# Binder edits at an exposed strand of an ImmA/IrrE family metallo-endopeptidase

This site on an ImmA/IrrE family metallo-endopeptidase posed a mixed chemical problem. A binder had to satisfy the backbone of an exposed strand, cover the nonpolar side chains around it and accommodate the arginines on its flanks. All structures and outcomes here came from computation, and none from an assay.

Target sequence: MTENNSEIMNWLLNYAFDNGISLLFMRLDPYTPPATNVHTKRILMNNNWHNKDELPMQFAHEIGHVMLEQESSGLLYYTPSKFGMEFEANKYAVNLLLPFYMEDKESQQVNMYDFMDCFSVPYHLEEAVTEAIRNY

Starting minibinder, 73 residues: NELYEVVAIISKSDQEFAKKALEEVREVVKKDPDGSYEVNYIDGKIVFVKAYLEEENADKLRKLLIELDLSLQ

The binder's first strand initially paired with the target's, with V7 and I9 forming backbone hydrogen bonds to target F25 and L23. Binder V6, R62 and L65 gathered around target M26, while binder D14 and D69 formed salt bridges with target R42. Each design was made from, and compared with, the best so far, called the parent sequence.

## 1. V6L+V7I+D14M+D69L

V6L+V7I+D14M+D69L ranked lower than the parent sequence, and no reliable pose emerged. The edits enlarged the strand residues at target M26 and F25 and removed the acids paired with target R42. Leaving that arginine uncompensated was a plausible cost, although no edit was isolated.

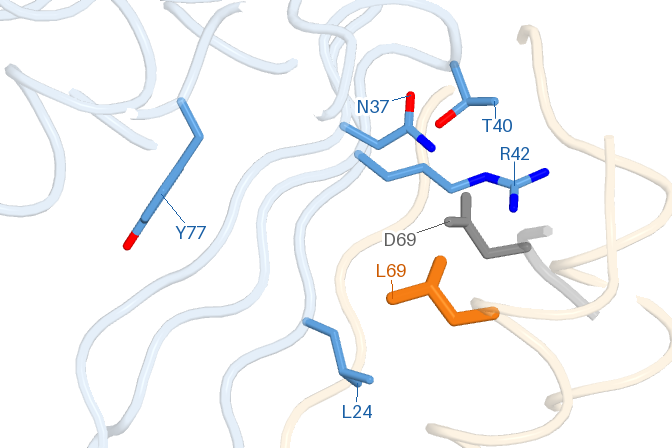
D69L near target L24, N37, T40 and R42, with the old side chain gray, the new one orange and target residues blue. Only one of the repeated predictions is pictured each time, with dashes for its possible hydrogen bonds; the text follows the consensus of the predictions, so the two can differ.

## 2. F17A

F17A was predicted to bind far more weakly. The ring, on the binder's first helix, had rested against target L24 and R42. Alanine probably left that surface uncovered, but the variant could not be placed with confidence.

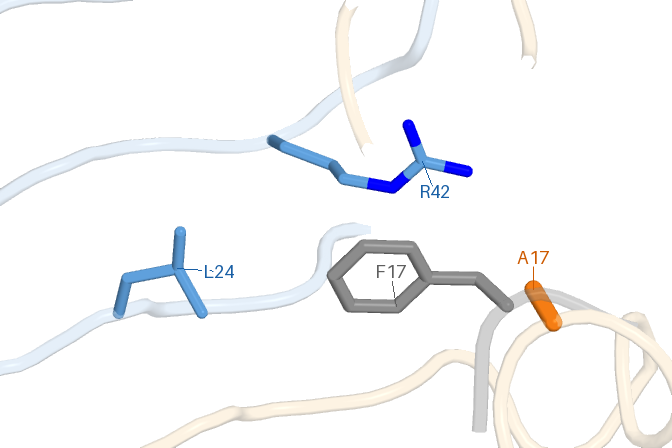
F17A laid onto the earlier design's pose, beside target L24 and R42.

## 3. K12V

With K12V, computed binding went down. This loop lysine had lain against target F17, and a short, branched valine may have lacked the reach to replace it. Its own contacts remained uncertain.

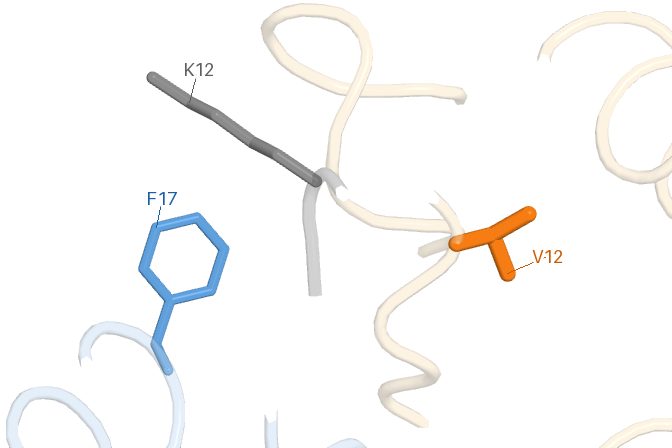
K12V laid onto the earlier design's pose, beside target F17.

## 4. E5P+I9Y+S11A+V47I

E5P+I9Y+S11A+V47I outperformed the parent sequence in silico and replaced it. Y9 preserved the strand pairing and the packing against target L13 and L23, and also reached target F25. A11 kept serine's contacts with target G20 and S22, P5 remained peripheral, and I47 only grazed target F17, where valine had packed. The broader aromatic contact offered a likely explanation, but this design alone could not assign credit.

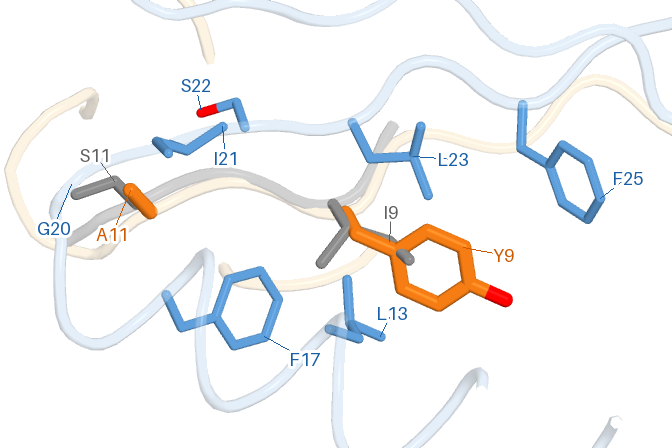
I9Y and S11A among target L13, F17, G20, S22, L23 and F25.

## 5. Y9I

The reversion Y9I made the modelled interaction much weaker and left no dependable pose. This supported a role for the ring spanning target L13, L23 and F25. Isoleucine had been compatible with the starting pose, so its effect apparently depended on the other edits present.

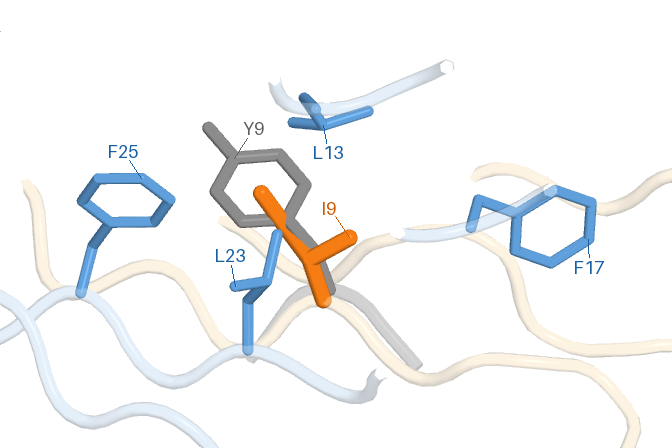
Y9I facing target L13, F17, L23 and F25.

## 6. V7L

V7L ranked far lower, with its placement unresolved. V7 had bonded to target F25 through the backbone, which leucine could in principle also do. Valine's compact shape and preference for strands may have supported that pairing.

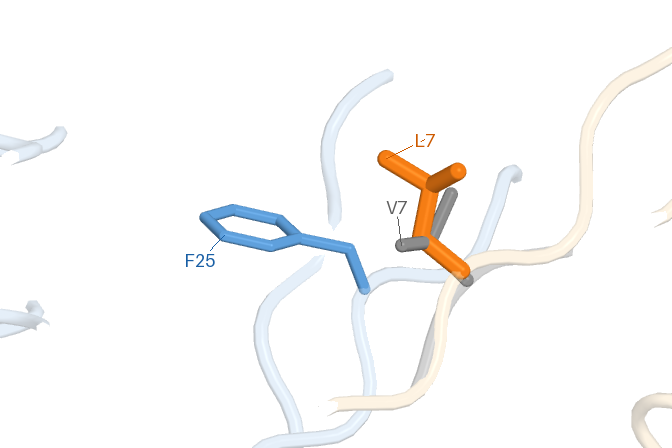
V7L next to target F25.

## 7. Y9I+D14N+D59N+D69A

Computed binding fell sharply for Y9I+D14N+D59N+D69A, and no convincing complex resulted. The design lacked both the tyrosine ring and the charges that had met target R42, whereas binder D59 had held no steady contact. Since Y9I alone had been very costly, the contribution of the acids could not be separated.

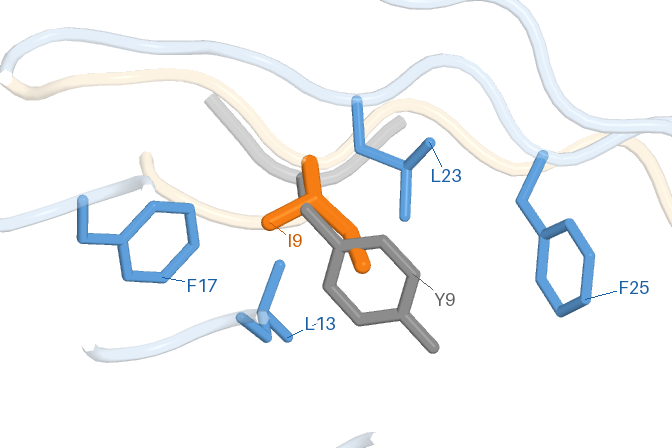
Y9I laid onto the earlier design's pose, near target L13, F17, L23 and F25.

## 8. L72F

L72F underperformed in silico. Near the end of the second helix, phenylalanine packed against target R42, which leucine had only brushed. Binder K45 gained a salt bridge to target D18, and binder I46 and I66 met target F17 and M26, respectively. However, the backbone hydrogen bond between binder D69 and target R42 disappeared, a disturbance that may have outweighed the gains.

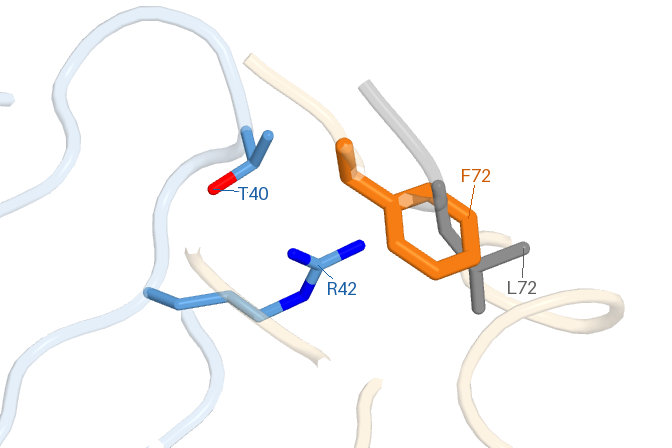
L72F beside target T40 and R42.

## 9. I10S

I10S was predicted to bind more tightly and was carried forward. Both the old and new strand residues made only marginal contact with target F17 and S22, so local contacts did not explain the gain. Farther along, binder P5 acquired a backbone hydrogen bond to target N47, perhaps reflecting a small adjustment of the strand.

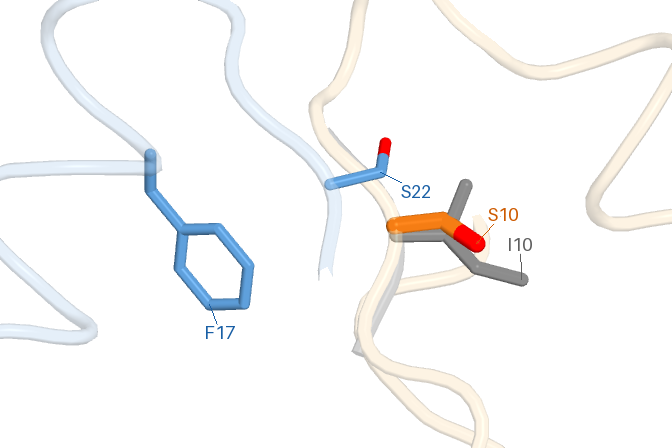
I10S near target F17 and S22.

## 10. D69Q

The modelled interaction became far weaker with D69Q, and the pose was uncertain. This second-helix aspartate had packed against target R42 and paired with its charge. A neutral amide could not supply that salt bridge.

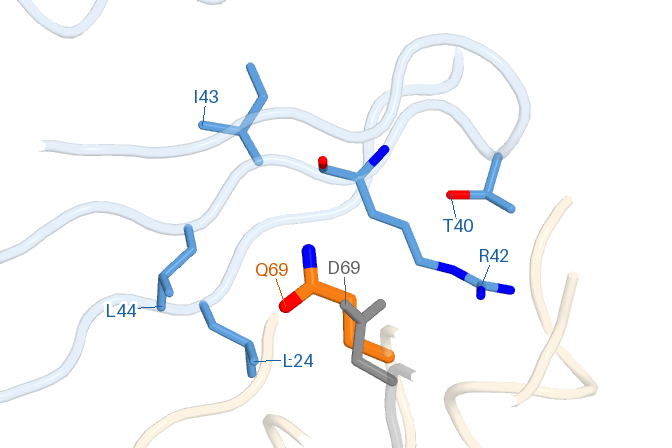
D69Q among target L24, T40, R42 and L44.

## 11. D69N

D69N ranked far below the parent sequence. Asparagine packed against target L24 and R42 without a salt bridge. Binder F17 gained contact with target S22, but the links from binder P5, E55 and R62 to target N47, R27 and L28, respectively, were lost. Because asparagine nearly matches aspartate in size, the two amide edits together pointed to charge as the important property.

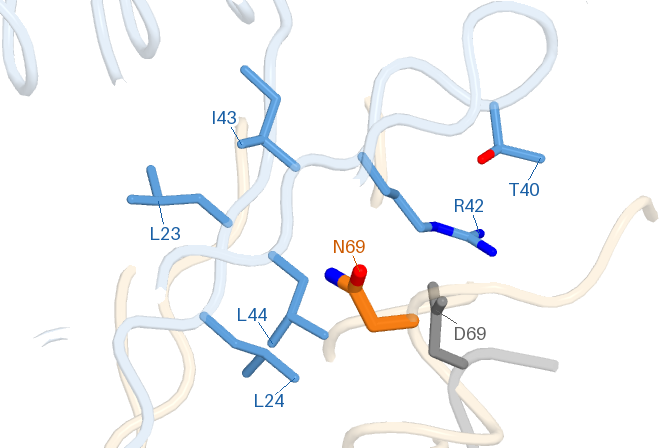
D69N among target L23, L24, T40, R42 and L44.

## 12. P5R+A8N+S10F+R62I

P5R+A8N+S10F+R62I was predicted to bind much more weakly and gave no trustworthy pose. P5 had bonded to target N47, and R62 had engaged target M26, L28 and the backbone of R27, while A8 and S10 had scarcely met the target. An arginine introduced near target R27 might have been repelled, but any of the edits could have contributed.

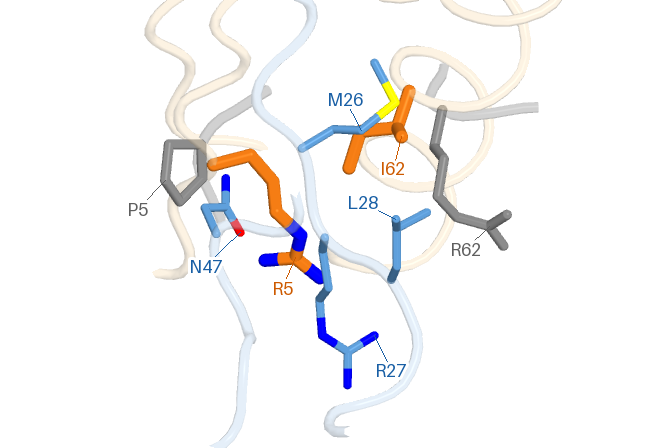
R62I and P5R laid onto the earlier design's pose, near target M26, R27, L28 and N47.

## 13. V6L+V7Y+A8F+F17W

V6L+V7Y+A8F+F17W underperformed by a wide margin in silico. All the edited positions kept their contacts, and Y7 and F8 added packing against target F25 and L24. Binder K12 also regained target F17. However, Y9 lost target F25, and Q73 lost target T40. The added bulk may have displaced existing packing, with Y7 competing against Y9 for the same ring.

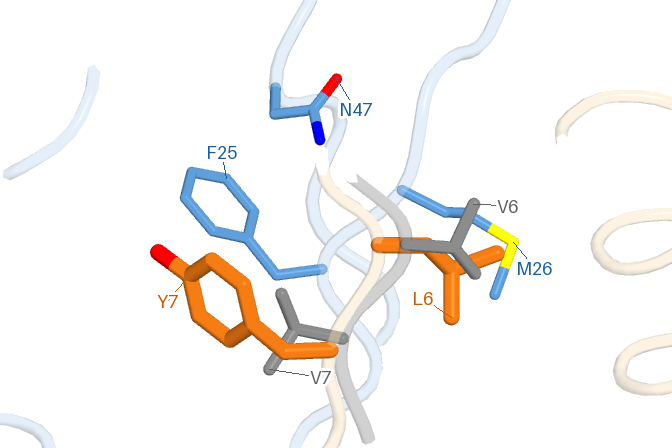
V7Y and V6L alongside target F25, M26 and N47.

## 14. V7F

V7F sent computed binding steeply down, leaving no credible pose in which to assess the backbone bond to target F25. Together with V7L, it suggested that this strand position favored a compact side chain over a larger one, whether aliphatic or aromatic.

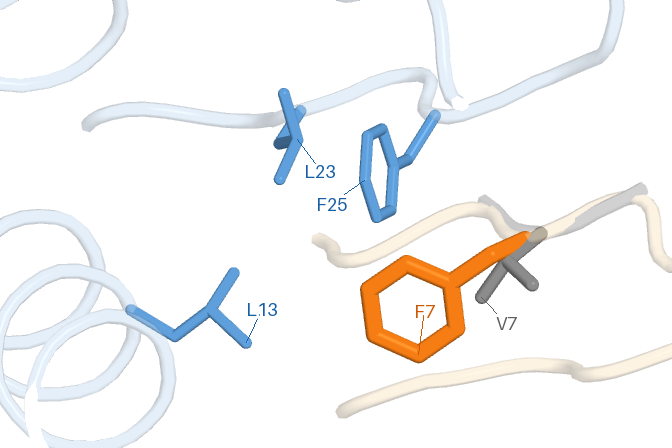
V7F near target L13, L23 and F25.

## 15. A11N

A11N ranked much lower, and its binding mode was undetermined. The loop alanine had sat against target G20 and made a backbone hydrogen bond to target S22, as serine had earlier. Such a close approach probably left too little room for asparagine.

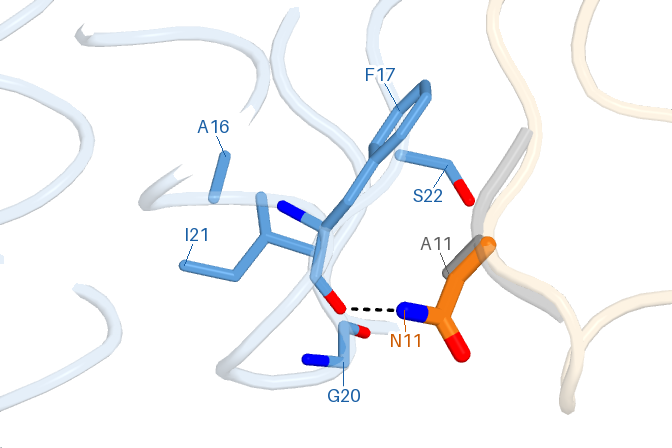
A11N beside target A16, F17, G20, I21 and S22.

## 16. R62A

With R62A, the modelled interaction got stronger, and the edit was kept. Alanine on the second helix still touched target M26 but gave up target L28 and the hydrogen bond to the target R27 backbone. Meanwhile, binder I66 gained packing against target L44. Removing a long, positive side chain near target R27 may have eased repulsion or let the helix settle.

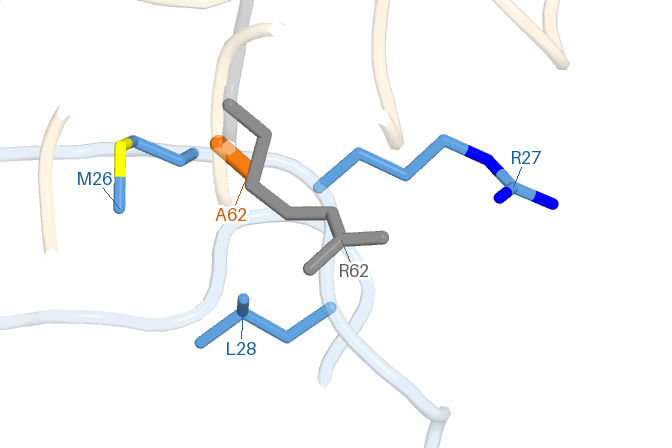
R62A facing target M26, R27 and L28.

## The best design and what the predictions favored

The best design carried E5P+I9Y+I10S+S11A+V47I+R62A. It ranked far higher than the start, and its interface was predicted with confidence.

Final sequence: NELYPVVAYSAKSDQEFAKKALEEVREVVKKDPDGSYEVNYIDGKIIFVKAYLEEENADKLAKLLIELDLSLQ

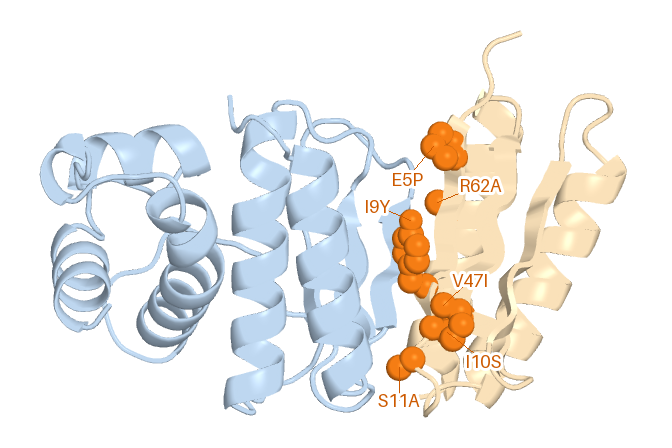
The final complex, with the target pale blue, the binder pale orange and side chains that differ from the start as orange spheres.

The predictions favored a binder strand paired with target F25 and L23 through positions 7 and 9, with a compact valine at 7 and a tyrosine at 9 covering target L13, F17, L23 and F25. Serine was preferred to isoleucine at binder position 10, and a small residue at 11 suited the approach to target G20.

Around target R42, the favored arrangement combined the ring of binder F17 with the charge of D69. Binder D14 also paired with that arginine, though it was never edited alone. On the binder's second helix, A62, L65 and I66 covered target M26, while E55 and D59 formed salt bridges with target R27. The predictions argued most clearly against neutralizing binder position 69, removing the rings at 9 or 17, and enlarging positions 7 or 11.